Designing a nanobody against a DUF2794 domain-containing protein

Target, a DUF2794 domain-containing protein from Alphaproteobacteria: MSVKLKSEFSSFQRLELHMIQSVYGRGVAAGIWKDYAIDIGQAVAVFSIYRNASEVPVYQVIKDPKLRNKQGQYRVVTQTGQILKRGDDLKQVLKSLDKFQTHLSVV

Starting nanobody, numbered sequentially along the chain: QVQLVESGGGLVQAGGSLRLSCAASGFTFSANAVAWYRQAPGKEREWVAAIMLVGNAAKYADSVKGRFTISRDNAKNTVYLQMNSLKPEDTAVYYCYVDYDGEYWGQGTQVTVSA

This is the structural model for those sequences.
């Protein structure tokens, strides 16, 4: 029997996914990465970002609802397992990925 | 309670092998990346290897590529570090690391590689 005790989702909401895909799409346009995958797990949802030639994700955006109002339900993880940014504000967390656009900008 | 317990360290001659284990409890092991760090006397702790939470993809520091292999057994909640072709430079305390609802470190296991 499924109970309401989860109160959190292990999947990305539509608005969350839109924000992640917008950042992802800018990186594709800038030639920084090429592919993505979304995994819906028992405890977390993961958006994995892949460089063109690599099988190892260069970044993972993780939603863990259990950490909401604690250390933060969103985080960006690197290939070393380190967290670039975490928090409850997805837009702020995703800024850690946006800094790649500046070195490819002609402006 | 999140707990990480390393084991498998010891004394080994250069060229030898050791396998380290990190037994994990108190969190959803399969949903978290796990890393190994090491700290030699008088040096800063340095990253060695990590295994991602999806696809079991692994990444290594340049100094250990081709010699060390990280793996995980989700059924046993355990991460392994197979260390081959050991060098005296690999002498250090090896730590297991996870960031789940905070950063967690194991107690460390000593690896000593004699010339």
């Amino acid at each position: 029997m499924s109970v309401k005790l989860k109160s959190e989702f292990s999947s990305f909401q539509r608005l969350e996914l839109h924000m992640i895909q917008s950042v992802y799409g800018r990186g594709v346009a800038a030639g920084i990465w090429k592919d993505y995958a979304i995994d819906i797990g028992q405890a977390v949802a993961v958006f994995s970002i892949y460089r063109n030639a690599s099988e190892v994700p260069v970044y993972q955006v993780i939603k863990d609802p259990k950490l909401r109002n604690k250390q933060g339900q969103y985080r960006v993880v690197t290939q070393t397992g380190q967290i670039l940014k975490r928090g409850d504000d997805l837009k702020q967390v995703l800024k850690s990925l946006d800094k790649f656009q500046t070195h490819l900008s002609v402006v | 309670q999140v707990q990480l317990v390393e084991s498998g360290g010891g004394l080994v001659q250069a060229g030898g092998s050791l396998r380290l284990s990190c037994a994990a409890s108190g969190f959803t092991f399969s949903a978290n990346a796990v890393a190994w760090y090491r700290q030699a006397p008088g040096k800063e702790r340095e990253w060695v290897a990590a295994i991602m939470l999806v696809g079991n993809a692994a990444k290594y520091a340049d100094s250990v590529k081709g010699r060390f292999t990280i793996s995980r057994d989700n059924a046993k909640n355990t991460v392994y570090l197979q260390m081959n072709s050991l060098k005296p430079e690999d002498t250090a305390v090896y730590y297991c690391y996870v960031d789940y609802d905070g950063e967690y470190w194991g107690q460390g296991t000593q690896v000593t590689v004699s010339a």

Every structure and binding effect described here is computed, not measured.

1. Q: Binder A58 in CDR2 grazes target V56, while D99 in CDR3 lies against target I83 and forms a salt bridge with R86. If we introduce A58E+D99L, should we expect the binder to improve? A: No, expect a decline. The variant has no reliable placement on the target. Leucine cannot pair with arginine, a plausible cause, but A58E may also contribute.

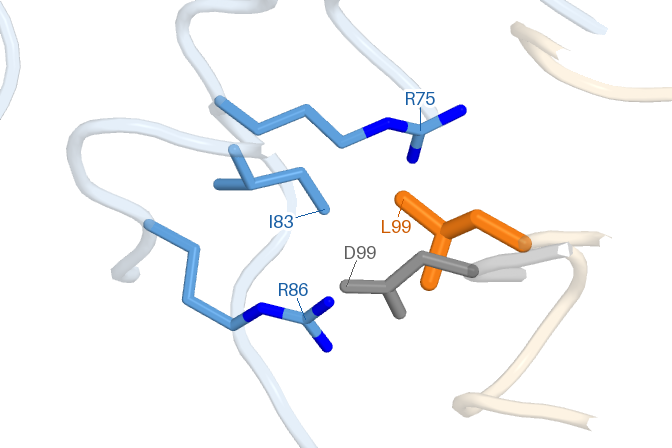
D99L, overlaid on the earlier design's pose, near target R75, I83 and R86, with the old side chain gray, the new one orange and target residues blue. Here and below, any dashes link polar atoms that lie close in one sampled model; the text goes by what most predictions agree on, which may be fewer bonds.

2. Q: Binder Y100 in CDR3 brushes target D64, K66, L67, R75 and R86. If we make Y100V, do we lose affinity? A: No, predicted affinity is kept, and the working design stands. V100 hydrogen-bonds to R86 through its backbone, which needs no ring.

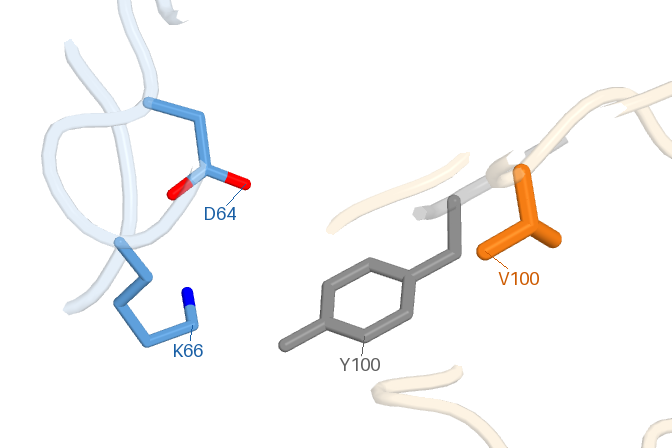
Y100V with target D64 and K66.

3. Q: Binder K59 in CDR2 rests on target Q79. Up, down, or flat: predicted binding after K59L? A: Down, with no dependable pose. Branched, nonpolar leucine may suit this polar neighbor less well than flexible lysine.

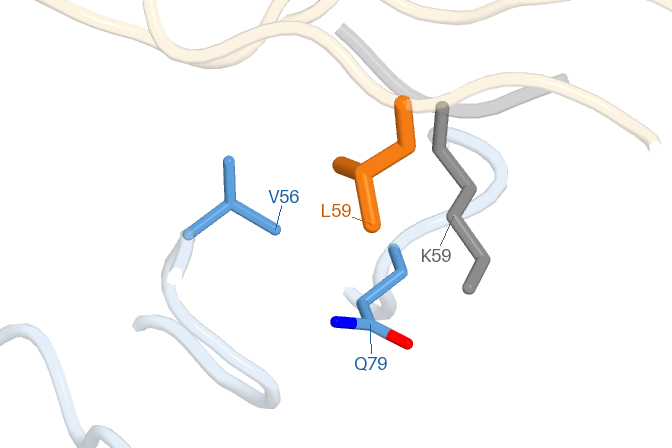
K59L with target V56 and Q79.

4. Q: Binder A57 in CDR2 sits against target V56, which A58 only skims. With A57R+A58G, should we expect improvement? A: Yes, a large predicted gain, and this becomes the working design. R57 hydrogen-bonds to the backbone of target S54 and lies along E55, G58 still skims V56, and binder M52 adds contacts with target V77 and T78. Arginine's reach and glycine's flexibility may both help seat the loop.

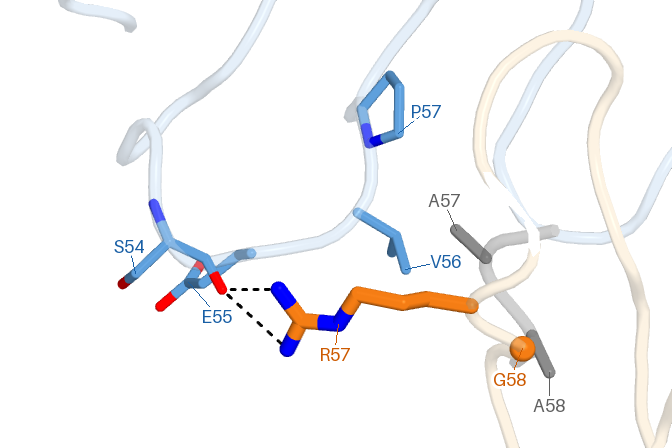
A57R+A58G with target S54, E55, V56 and P57.

5. Q: Binder A31 in CDR1 touches target V44, and its backbone hydrogen-bonds to R75. Does A31K cost us affinity? A: Yes, predicted affinity falls sharply, and the pose becomes uncertain. A long, charged side chain probably fits poorly where a methyl group meets valine.

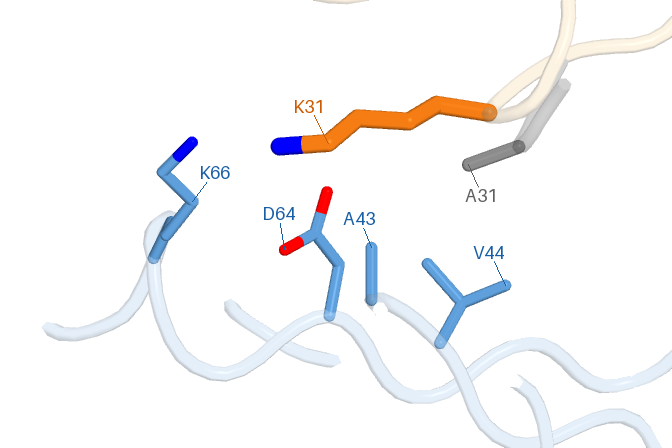
A31K with target A43, V44, D64 and K66.

6. Q: Binder G58 is in slight contact with target V56, as is Y97 in CDR3 with target G81 and Q82. Up, down, or flat after G58Y+Y97L? A: Far down in predicted binding, with no convincing complex. Such light contacts do not explain the drop, and this pair alone cannot tell us which mutation causes it.

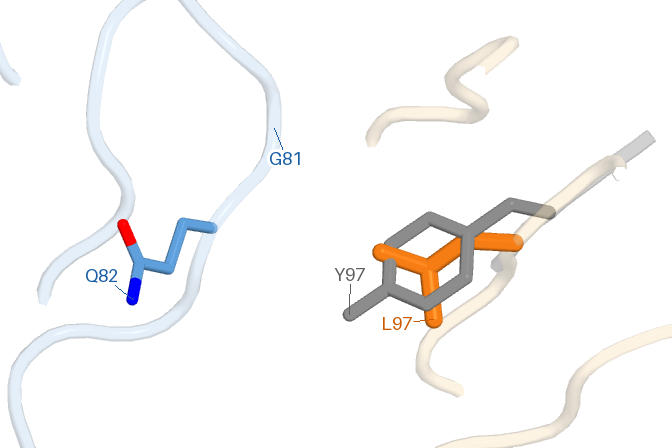
Y97L with target G81 and Q82.

7. Q: Binder V54 in CDR2 meets target D39, and G102 in CDR3 just reaches target R86. If we introduce V54Y+G102S, should the binder improve? A: Yes, improvement is expected, and both mutations join the working design. Y54 spans D39 and V46, while S102 stays marginal to R86. The ring's wider coverage may help, though neither mutation is tested alone.

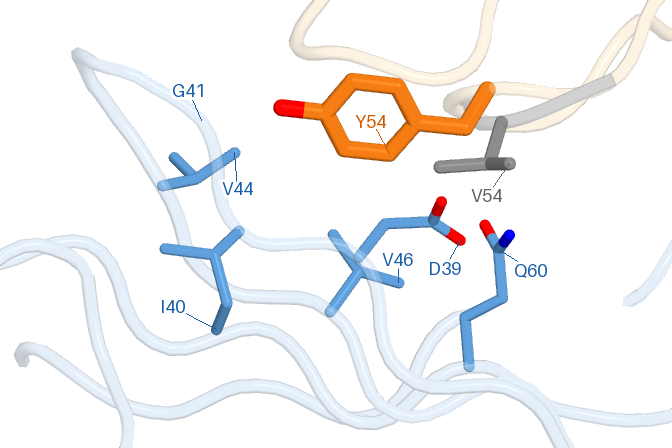
V54Y with target D39, I40, G41, V44, V46 and Q60.

8. Q: Binder M52 in CDR2 nestles among target V56, P57, Y59, Q60, V77, T78 and Q79, and binder Y97 leans on target Q82. If we make M52S+Y97N, do we lose affinity? A: Yes, predicted affinity falls steeply, and no trustworthy pose emerges. Serine would likely leave methionine's pocket largely empty, but the tyrosine ring disappears too.

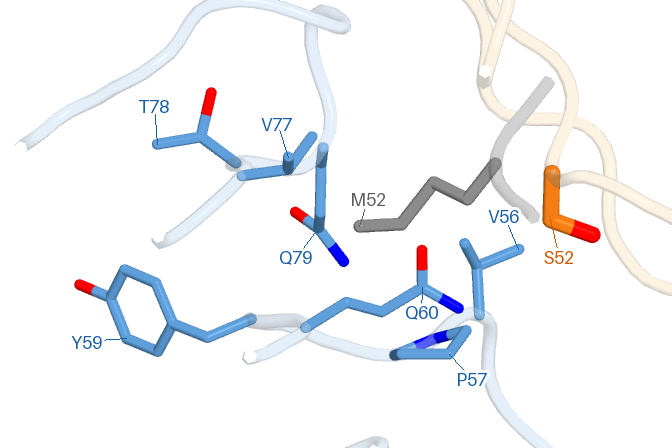
M52S, overlaid on the earlier design's pose, with target V56, P57, Y59, Q60 and V77 to Q79.

9. Q: Binder L53 in CDR2 contacts target V46 and I62, with a backbone hydrogen bond to Q60; binder D99 still engages target I83 and R86. Up, down, or flat after L53V+D99R? A: Far down in the prediction, without a settled binding position. Valine shortens a hydrophobic contact and arginine would face another positive charge, so either could be responsible.

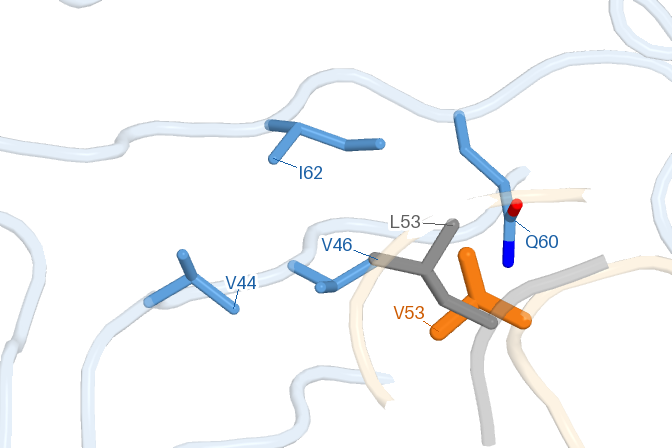
L53V with target V44, V46, Q60 and I62.

10. Q: Binder R57 hydrogen-bonds to the backbone of target S54. Should we expect R57Y to improve the binder? A: No, expect a large decline. Y57 lies on target V56 and P57 instead. Binder M52 loses target T78, although binder T28 gains a hydrogen bond to target K66. Like the original alanine, tyrosine meets V56 without bonding to S54, suggesting that arginine's polar reach matters.

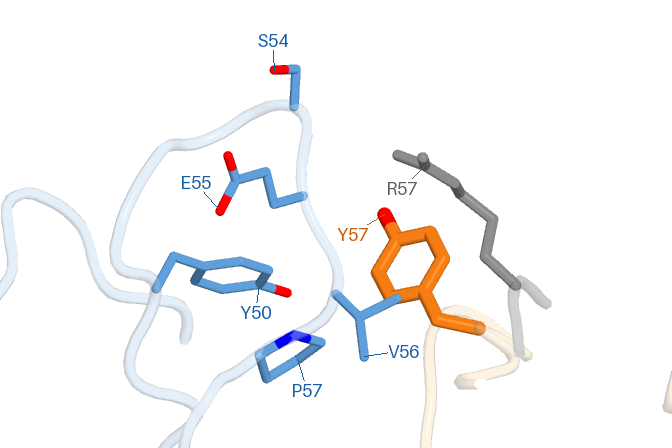
R57Y with target Y50 and S54 to P57.

11. Q: Binder M52 fills its pocket between the target's P57 and T78 stretches, and L53 covers target V46 and I62. Do we lose affinity with M52F+L53Y? A: Yes, the predicted loss is large, and the binder's placement is unresolved. Two adjacent rigid rings may be too bulky for sites that accommodate aliphatic chains.

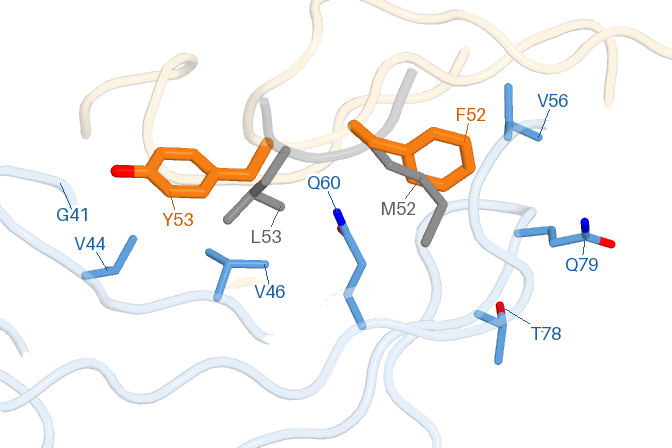
M52F+L53Y with target V46, V56, Q60, T78 and Q79 among others.

12. Q: Binder Y97 rests against target Q82, and Y100 now touches target L67 while its backbone bonds to R86. Up, down, or flat after Y97S+Y100W? A: Predicted binding goes down. S97 makes no lasting contact, and binder framework residue Y37 loses its hydrogen bond to target Q82. W100 keeps the backbone bond but lies against target Q71. Weaker support for Q82 is a possible cause, though tryptophan may share the blame.

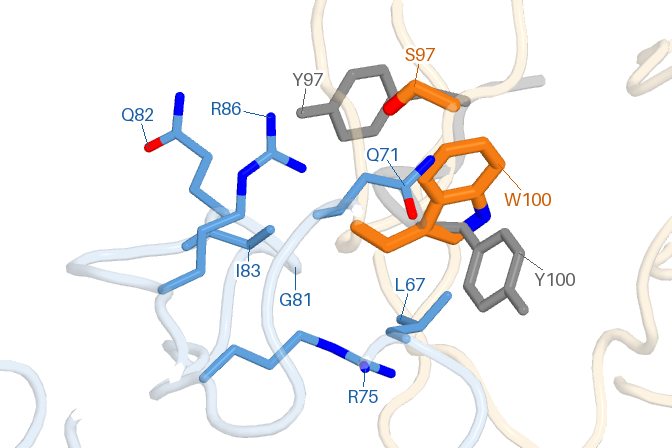
Y97S+Y100W with target L67, Q71, Q82 and R86 among others.

13. Q: Binder M52 contacts the target around P57, Q60 and T78, and L53 meets target V46, I62 and Q60. With M52Q+L53T, should we expect improvement? A: No, expect a decline. Q52 touches P57 and Q60 and bonds to the P57 backbone, but gives up the rest of the pocket. T53 keeps I62 and the Q60 bond but loses V46. Binder Y54 and R57 gain backbone partners in target V44 and E55, yet the added hydrogen bonds apparently cannot replace the lost packing.

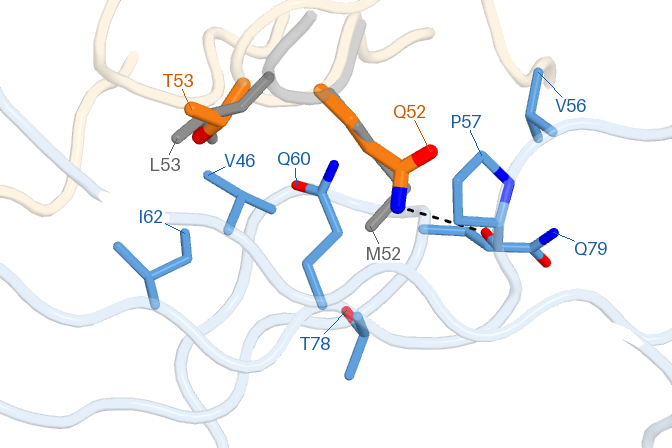
M52Q+L53T with target V46, P57, Q60, I62 and T78 among others.

14. Q: Binder Y97 lies against target Q82. If we make Y97L alone, do we lose affinity? A: Yes, predicted affinity falls heavily. L97 has no persistent target contact, though binder R57 gains a bond to the target E55 backbone and binder K59 reaches target V56. The ring seems to provide a surface for Q82 that neither leucine nor serine supplies. This mutation could account for the drop in variant 6.

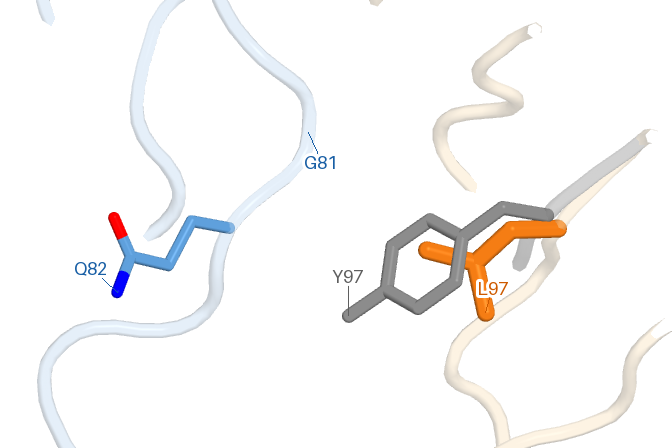
Y97L with target G81 and Q82.

15. Q: Binder N32 in CDR1 hydrogen-bonds to target R75, and binder K59 touches target Q79. Up, down, or flat after N32E+K59A? A: Down, by prediction. E32 forms a salt bridge with R75 but also sits near the negatively charged target D64, while A59 retains contact with Q79. Repulsion may outweigh the bridge, although trimming the lysine could also cost something.

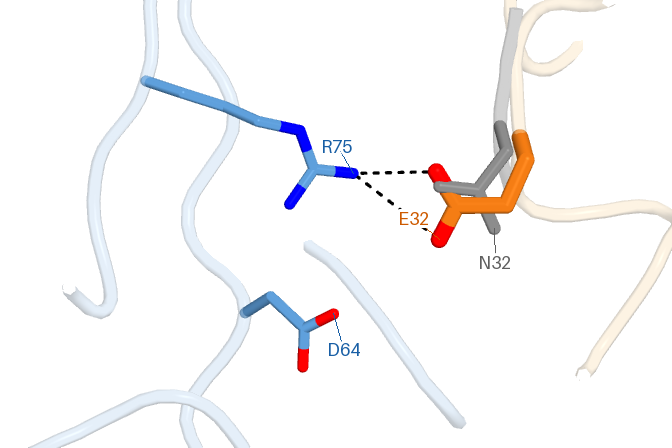
N32E with target D64 and R75.

16. Q: Binder N32 still has its hydrogen bond to target R75. If we introduce N32A, should the binder improve? A: Yes, a large improvement is expected, and N32A enters the working design. A32 itself makes no consistent contact, but three hydrogen bonds appear elsewhere: binder T28 to target K66, binder Y54 to the target G41 backbone, and binder Y100 to target D64. The smaller side chain may let the surrounding loops settle more favorably.

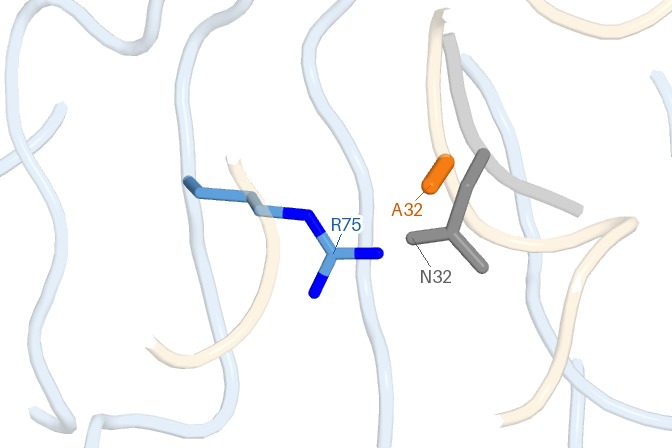
N32A with target R75.

17. Q: Binder A31 sits against target V44, with its backbone bonded to R75. Does A31M cost us affinity? A: Yes, predicted affinity falls, so the working design stands. M31 keeps the backbone bond but contacts target A43 instead of V44, and binder T28 loses its bond to target K66. Since lysine also fares poorly here, length rather than charge alone is the likely problem.

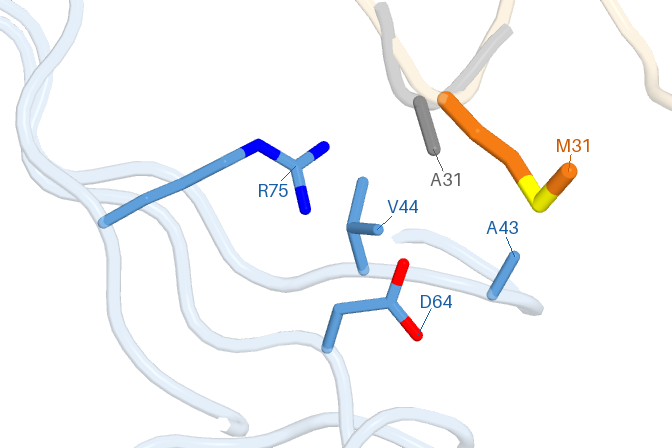
A31M with target A43, V44, D64 and R75.

The best design is variant 16, which carries N32A+V54Y+A57R+A58G+G102S. It has a confidently modelled interface and is predicted to bind far better than the start.

Final nanobody: QVQLVESGGGLVQAGGSLRLSCAASGFTFSAAAVAWYRQAPGKEREWVAAIMLYGNRGKYADSVKGRFTISRDNAKNTVYLQMNSLKPEDTAVYYCYVDYDSEYWGQGTQVTVSA

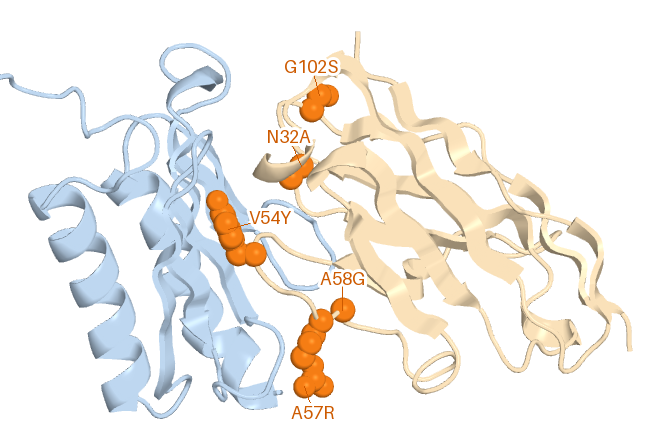
The final complex, with the target pale blue, the binder pale orange and side chains that differ from the start as orange spheres.

What does this target want from a binder? In CDR2, the predictions favor flexible, hydrophobic M52 in the pocket around target P57, Q60 and T78, and L53 over target V46 and I62, though these two are only ever changed in pairs. They also favor long, polar R57 reaching the target S54 backbone, and K59 beside target Q79. G58, Y54 and S102 each arrive within a favorable pair, with Y54 covering target D39 and V46. Framework W47 and CDR2 A50 hold target T80, but go untested.

In CDR1, the predictions favor small side chains: A31 against target V44, and A32. In CDR3 they favor the Y97 ring against target Q82. Acidic D99 pairs with target R86 and seems worth keeping, although no variant isolates it. Position 100 tolerates valine early on, but its tyrosine bonds to target D64 in the final model.

The predictions argue against long side chains at binder position 31, tyrosine at 57, and leucine at 59 or 97. Less certainly, they discourage aromatic or polar replacements at 52 and 53, an acid at 32, and losing the negative charge at 99.